The target was a putative gamma-glutamylcyclotransferase from Aspergillus, possibly a single domain of it: MVRSLIRAAENPPDLTTPYRPSFRDVLYFFYGTLMDPKTLAHVLGRSDTPELRRCCIFAHKIMLWGEYPALVEGPLEQTVHGVVGKIKSAKEVGRLVSYETDVYRVDGCTVWFDDGSSSYAETFVWCDDVSLLRDGSFDLRDWLLKRKELEIQEGK

The starting design was a 67-residue minibinder: NRPAMRELYAQLYANRGTMFVKKIVEAVKSGDEDRIQRAIKVLKQPFPGASDDEIRAVVEQFIADNP

Backbone model:
């Protein structure tokens, strides 16, 4: 159910970790609708607003799948701006995976903060046919405004 | 300088296996000077006092340590 057909081609991660890991808090990078703290809190099943920190990643670019952003490989110098939030349980990861569905997969990324520091994070990368994507950019405020306008029209 | 280069190495190590670090490593391994210089330019942003040679040496050491 929760497990989409995400291939097991995870990046070769830190092979210096010799233990069977239990869940540890992990940062997730968000570049689309989950940058909205209310949406993220709802998806995670949290009653409080998640703490989010602005950052960027390199070597990726945004394309569009309909109205939604899709993260794909890009030139090394290409940046994508977003936010990170701390994910605190396997249950929360499962909820994120269900929200994104099987057209995205979880992959490791390097996030860079304004002060020049970096951290390892997880993110959702496009995992389906790239021919479904088109060039474009995603703007959360524009997306939220369009959603609000549709709600007003439907409420009339 | 030396403390900044230790920090760069630590960042590469903590992030090994990501697309970012993969592309850095691939650029340096390629021997293509244009690709190498673009990678160095990206890595110089948080380390503005570091020379190109210092950054390159750190990446080469990282590659040697993490085959």
């Amino acid at each position: 159910m929760v497990r989409s057909l995400i291939r097991a081609a995870e990046n070769p991660p830190d092979l210096t970790t010799p233990y069977r890991p239990s869940f540890r808090d992990v940062l997730y990078f968000f570049y689309g609708t989950l940058m909205d703290p209310k949406t993220l809190a709802h998806v995670l099943g949290r009653s409080d607003t998640p703490e989010l920190r602005r950052c960027c990643i390199f070597a990726h670019k945004i394309m569009l799948w309909g109205e939604y952003p899709a993260l794909v490989e890009g030139p090394l110098e290409q940046t994508v701006h977003g936010v990170v939030g701390k994910i605190k349980s396997a249950k929360e990861v499962g909820r994120l995976v269900s929200y994104e569905t099987d057209v995205y997969r979880v992959d490791g990324c390097t996030v860079w903060f304004d002060d020049g520091s970096s951290s390892y994070a997880e993110t959702f990368v496009w995992c389906d046919d790239v021919s479904l994507l088109r060039d474009g950019s995603f703007d959360l405020r524009d997306w939220l405004l369009k959603r609000k306008e549709l709600e007003i029209q439907e409420g009339k | 300088n030396r403390p900044a280069m230790r920090e760069l190495y630590a960042q590469l190590y903590a992030n090994r296996g990501t697309m970012f670090v993969k592309k850095i490593v691939e650029a340096v391994k390629s021997g293509d000077e244009d690709r190498i210089q673009r990678a160095i330019k990206v890595l110089k942003q948080p380390f503005p006092g570091a020379s190109d040679d210092e950054i390159r040496a750190v990446v080469e050491q990282f590659i040697a340590d993490n085959p």

The site on the target consisted of strands carrying Phe58, His60, Glu73 and much of the stretch from Gly108 to Tyr120, along with loop residues including Ala59, Leu76 and Glu77. The binder met it with three helices and the loop between the first two. Every structure and outcome here came from computational prediction, and none was measured in the laboratory.

## Mutant 1: p.Asn15His

With p.Asn15His, the binder was predicted to bind far worse than the starting design. Its Asn15, in helix 1, had hydrogen-bonded to target Thr110 and packed against Thr110 and Tyr120. The histidine mutant had no reliable docked structure, so its contacts could not be read. A ring may have fitted poorly where a short amide had served.

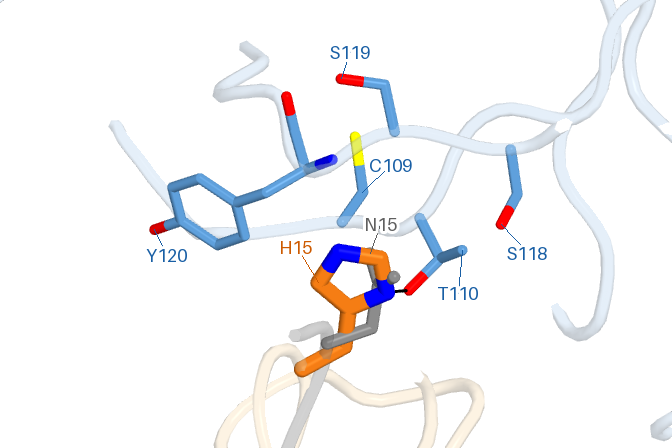
Binder edit p.Asn15His near target Thr110 and Tyr120, with the old side chain gray, the new one orange and target residues blue. The close-ups each come from a single predicted structure, whose polar contacts are dashed; the text goes by what most predictions agree on, which may be fewer bonds.

## Mutant 2: p.Val42Ala

What p.Val42Ala produced was much weaker predicted binding. Binder Val42, in helix 3, had rested against target Phe58 and Glu77. This mutant could not be placed with confidence either. Alanine lacks valine's branching methyl groups and probably left the aromatic Phe58 poorly covered.

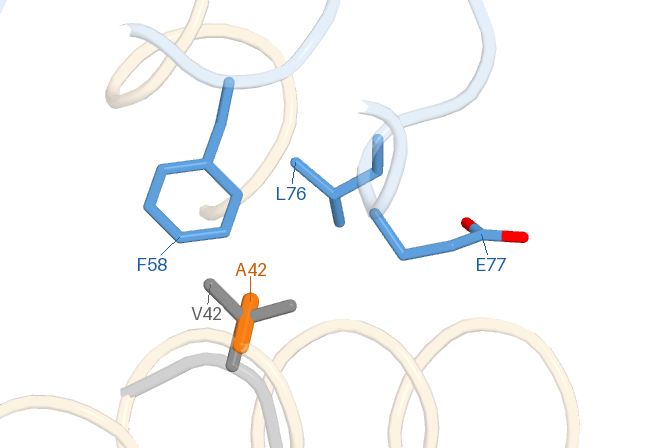
Binder edit p.Val42Ala with target Phe58, Leu76 and Glu77.

## Mutant 3: p.Phe20Trp

Once p.Phe20Trp was in the sequence, predicted affinity was far lower. From helix 2, binder Phe20 had reached target Phe58, Leu76, Thr110 and Trp112, a largely hydrophobic patch. No trustworthy complex emerged for tryptophan, whose larger ring may not have fitted among them.

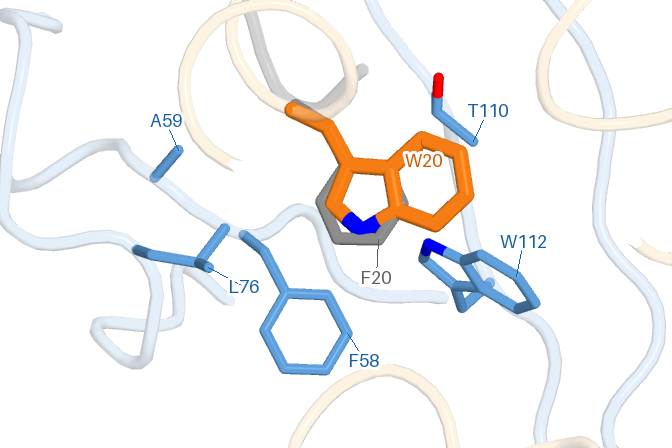
Binder edit p.Phe20Trp with target Phe58, Leu76, Thr110 and Trp112.

## Mutant 4: p.Met19Leu

Given p.Met19Leu, predicted binding rose, and this mutant became the running best. Binder Met19, in helix 2, had packed against target His60 and Glu73; leucine kept both and added Ala59. Elsewhere, binder Val42 reached target Leu76, while binder Gln45 and Phe47 met target Phe58 and Trp112, respectively. The compact, less flexible leucine may have let the whole binder settle closer.

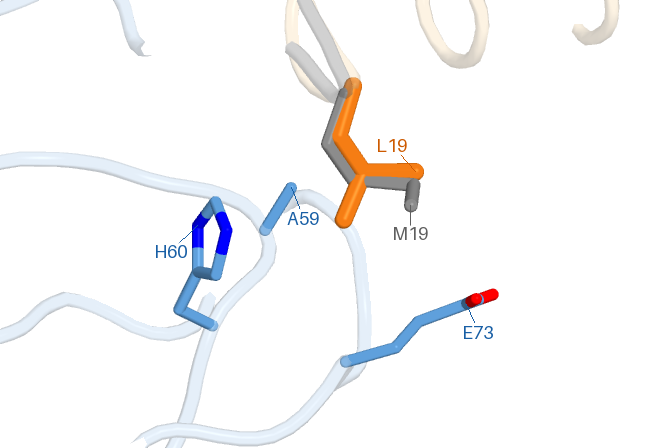
Binder edit p.Met19Leu with target Ala59, His60 and Glu73.

## Mutant 5: p.Asn15His

The prediction for p.Asn15His, now on the Leu19 background, was that binding went sharply down. In the running best, binder Asn15 hydrogen-bonded to both target Thr110 and the backbone of Tyr120. Histidine kept the backbone bond and the packing, and added contact with Ser118 and Ser119, but lost the bond to Thr110. That bond apparently mattered more than the extra surface.

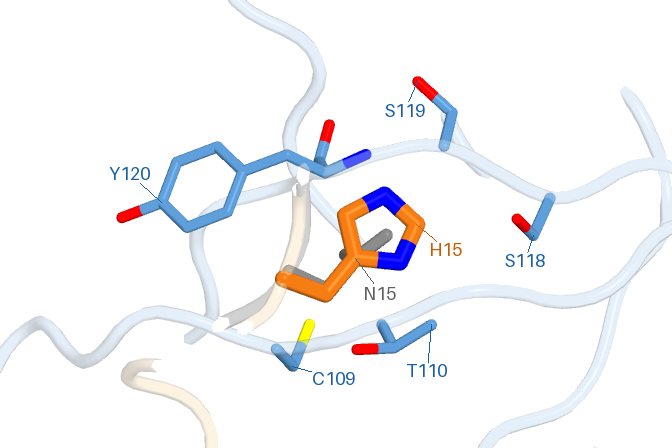
Binder edit p.Asn15His with target Thr110, Ser118, Ser119 and Tyr120.

## Mutant 6: p.Phe20Met

Next came p.Phe20Met, a looser binder than the running best by prediction. Methionine still touched target Phe58, Thr110 and Trp112 but missed Leu76, and binder Gln11 came away from Trp112. A flexible chain probably filled this space less completely than a flat ring.

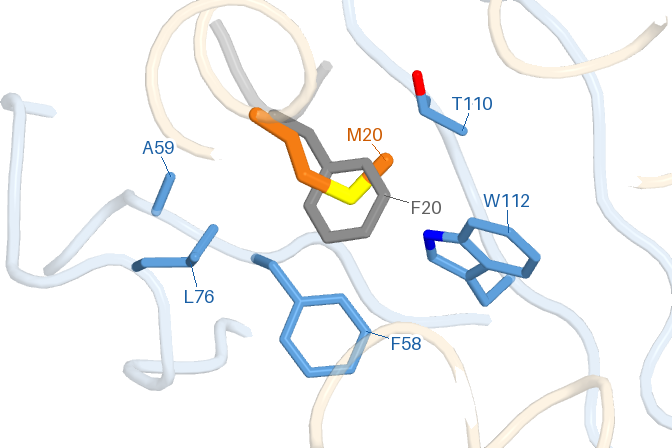
Binder edit p.Phe20Met with target Phe58, Leu76, Thr110 and Trp112.

## Mutant 7: p.Gln11Phe

The p.Gln11Phe mutant was expected to bind far worse. In the running best, binder Gln11, in helix 1, lay against target Trp112 and Ser118 and hydrogen-bonded to Ser118. Phenylalanine packed on Thr110 and Trp112 but could not form that bond. Binder Asn15 also lost its hold on target Tyr120, and binder Phe20 lost Thr110, suggesting that the ring displaced its neighbors.

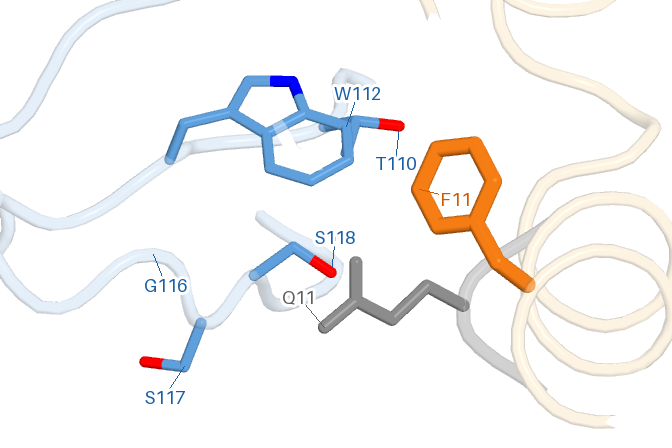
Binder edit p.Gln11Phe with target Thr110, Trp112 and Ser118.

## Mutant 8: p.Pro46Phe

What p.Pro46Phe produced was tighter predicted binding, and it was carried forward with Leu19 as the running best. Binder Pro46, in helix 3, had touched target Trp112 and Gly116. Phenylalanine kept those and reached Phe58, plausibly extending the aromatic cluster around binder Phe20. Binder Arg38 also gained a salt bridge to target Glu77, although Val42 and Gln45 gave up their contacts with target Leu76 and Phe58, respectively.

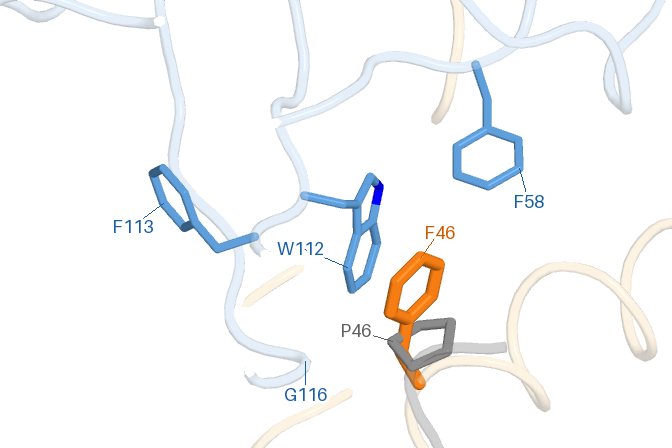
Binder edit p.Pro46Phe with target Phe58, Trp112 and Gly116.

## Mutant 9: p.Asn15Phe

With p.Asn15Phe in the sequence, computed affinity was much lower. The ring lay against target Thr110, Ser118, Ser119 and Tyr120, but the asparagine's hydrogen bonds to Thr110 and the Tyr120 backbone were gone. As with histidine, broader packing did not seem to replace a well-placed polar group.

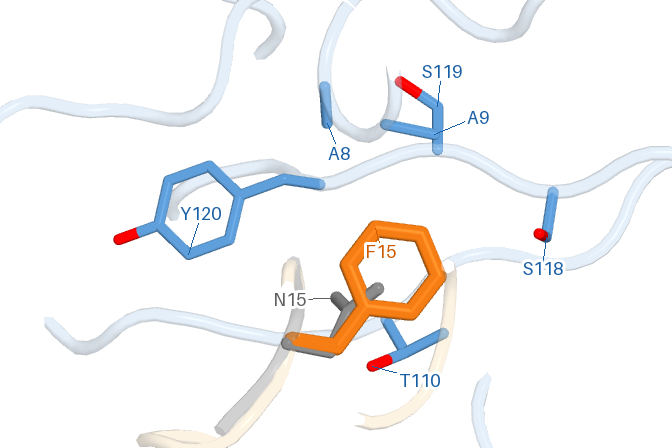
Binder edit p.Asn15Phe with target Thr110, Ser118, Ser119 and Tyr120, the old binder laid onto the new pose.

## Mutant 10: p.Gln11Phe

Given p.Gln11Phe on the Leu19 and Phe46 background, predicted binding dropped, though less steeply than in mutant 7. The hydrogen bond to target Ser118 was again traded for packing on Thr110. Binder Asn15, Phe20 and Phe46 lost packing on target Tyr120, Thr110 and Gly116, respectively, while binder Val42 regained Leu76. On both backgrounds the ring appeared to unsettle nearby contacts.

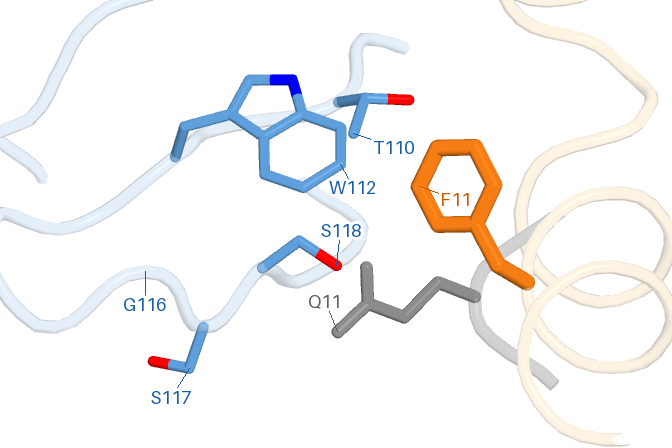
Binder edit p.Gln11Phe with target Thr110, Trp112, Gly116 and Ser118.

## Mutant 11: p.Phe20Trp

For p.Phe20Trp on this newer background, the prediction was that binding went far down. This time the contacts could be read: tryptophan kept target Phe58, Thr110 and Trp112 but lost Leu76, and the salt bridge from binder Arg38 to target Glu77 broke. Methionine had also missed Leu76, which suggested that shape mattered here beyond hydrophobicity alone.

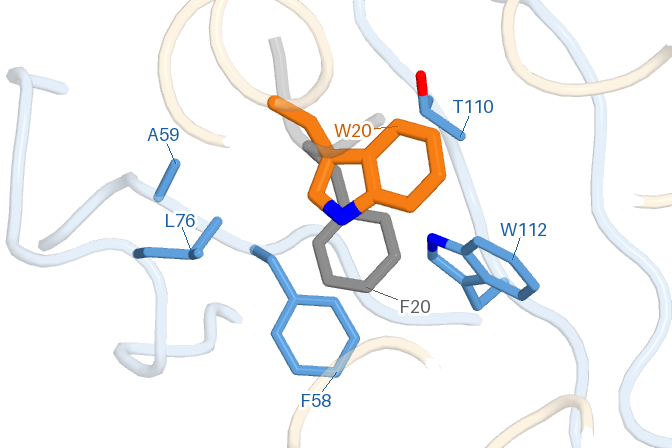
Binder edit p.Phe20Trp with target Phe58, Leu76, Thr110 and Trp112.

## Mutant 12: p.Val42Ile

The p.Val42Ile edit gave a binder predicted to be about as tight as the running best, which stayed in place. Isoleucine kept valine's contacts with target Phe58 and Glu77 and added Leu76. Read alongside alanine, this suggested that the position needed a branched hydrophobic side chain, with little to gain beyond valine's size.

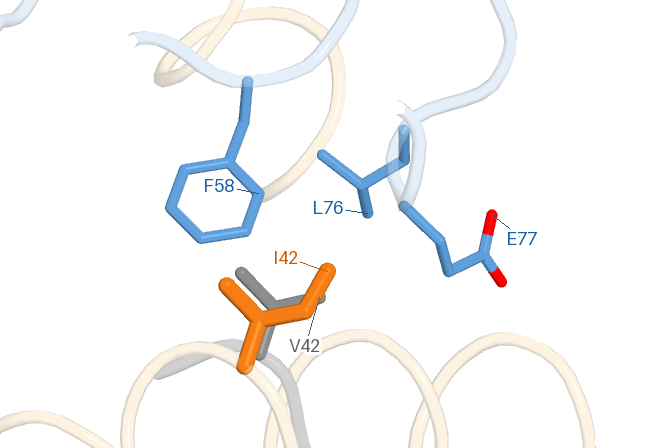
Binder edit p.Val42Ile with target Phe58, Leu76 and Glu77.

## Mutant 13: p.Phe20Lys

The p.Phe20Lys mutant was modelled as binding far worse. Its placement on the target was too uncertain to yield contacts. Lysine would have brought a charge among target Phe58, Leu76, Thr110 and Trp112, with no acidic side chain in that group to pair with, a likely penalty on top of losing the ring.

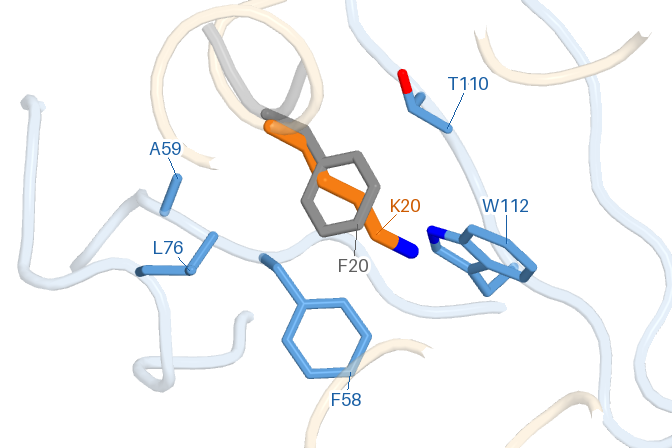
Binder edit p.Phe20Lys with target Phe58, Leu76, Thr110 and Trp112, the mutant laid onto the earlier design's pose.

## Mutant 14: p.Thr18Asn

The result of p.Thr18Asn was much weaker predicted binding. Binder Thr18, in the loop after helix 1, had packed against target Gly108, Cys109 and Tyr120 and hydrogen-bonded to Thr110. Asparagine kept the bond and the Cys109 contact but lost Gly108 and Tyr120, and binder Gln11 slipped off target Trp112. Threonine's branched shape and methyl group probably supplied packing that the amide could not.

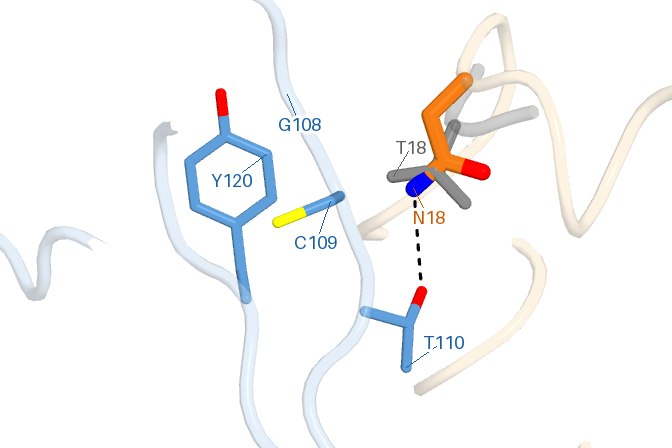
Binder edit p.Thr18Asn with target Gly108, Cys109, Thr110 and Tyr120.

## Mutant 15: p.Leu19Tyr

Once p.Leu19Tyr was introduced, expected affinity was far lower. Tyrosine kept leucine's packing on target Ala59, His60 and Glu73 and even added a hydrogen bond to Glu73. However, binder Lys23, a helical turn away, lost its salt bridge to Glu73 and its packing on Ala59 and Glu73. The bulky ring seemed to have crowded out a more valuable partner.

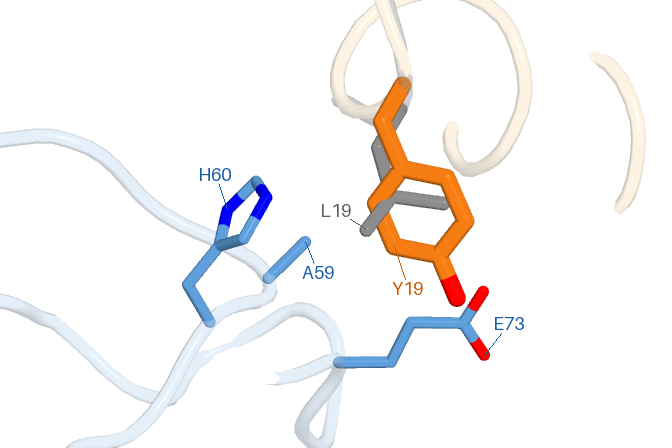
Binder edit p.Leu19Tyr with target Ala59, His60 and Glu73.

## Mutant 16: p.Ala39Ile

With p.Ala39Ile, predicted binding fell. Binder Ala39, in helix 3, had only grazed target Leu76. Isoleucine packed against it, but binder Ile24 lost its own contact with that leucine. The larger side chain may have wedged Ile24 away, though this exchange alone did not clearly explain the decline.

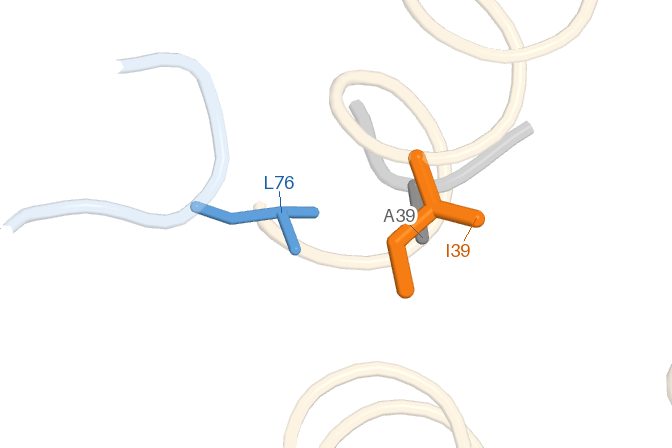
Binder edit p.Ala39Ile with target Leu76.

## The final design and what the target wanted

The best design overall was mutant 8, carrying p.Met19Leu+p.Pro46Phe. It was predicted to bind far better than the start, with a confidently modelled interface.

Its sequence was: NRPAMRELYAQLYANRGTLFVKKIVEAVKSGDEDRIQRAIKVLKQFFPGASDDEIRAVVEQFIADNP

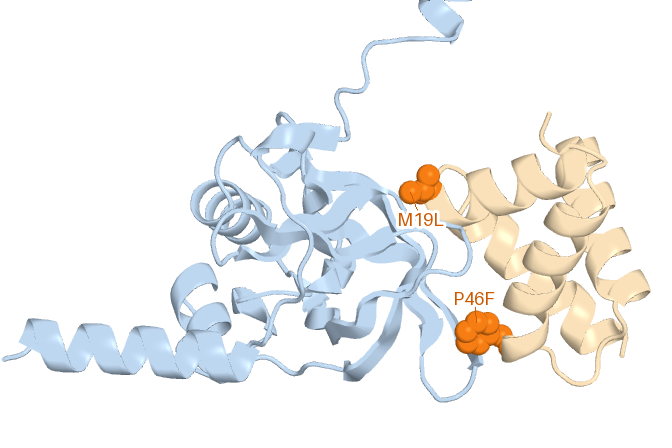
The whole final complex, with the target pale blue, the binder pale orange and the side chains changed from the start as orange spheres.

The predictions favored a hydrophobic center over target Phe58, Leu76 and Trp112. On the binder, this meant phenylalanine at positions 20 and 46 and valine or isoleucine at 42, with Ile24 and Phe47 also in contact. Along the target's strands from Gly108 to Tyr120, they favored hydrogen-bonding side chains of the right shape: binder Gln11 for Ser118, Asn15 for Thr110 and the Tyr120 backbone, and Thr18 for Thr110. On the acidic side, the favored design had a compact Leu19 that left Lys23 free to pair with target Glu73, while binder Arg38 paired with Glu77.

The predictions disfavored rings at binder positions 11, 15 and 19, asparagine at 18, every replacement tried for Phe20, alanine at 42 and isoleucine at 39. A new contact was generally not worth having when it cost an established hydrogen bond or salt bridge.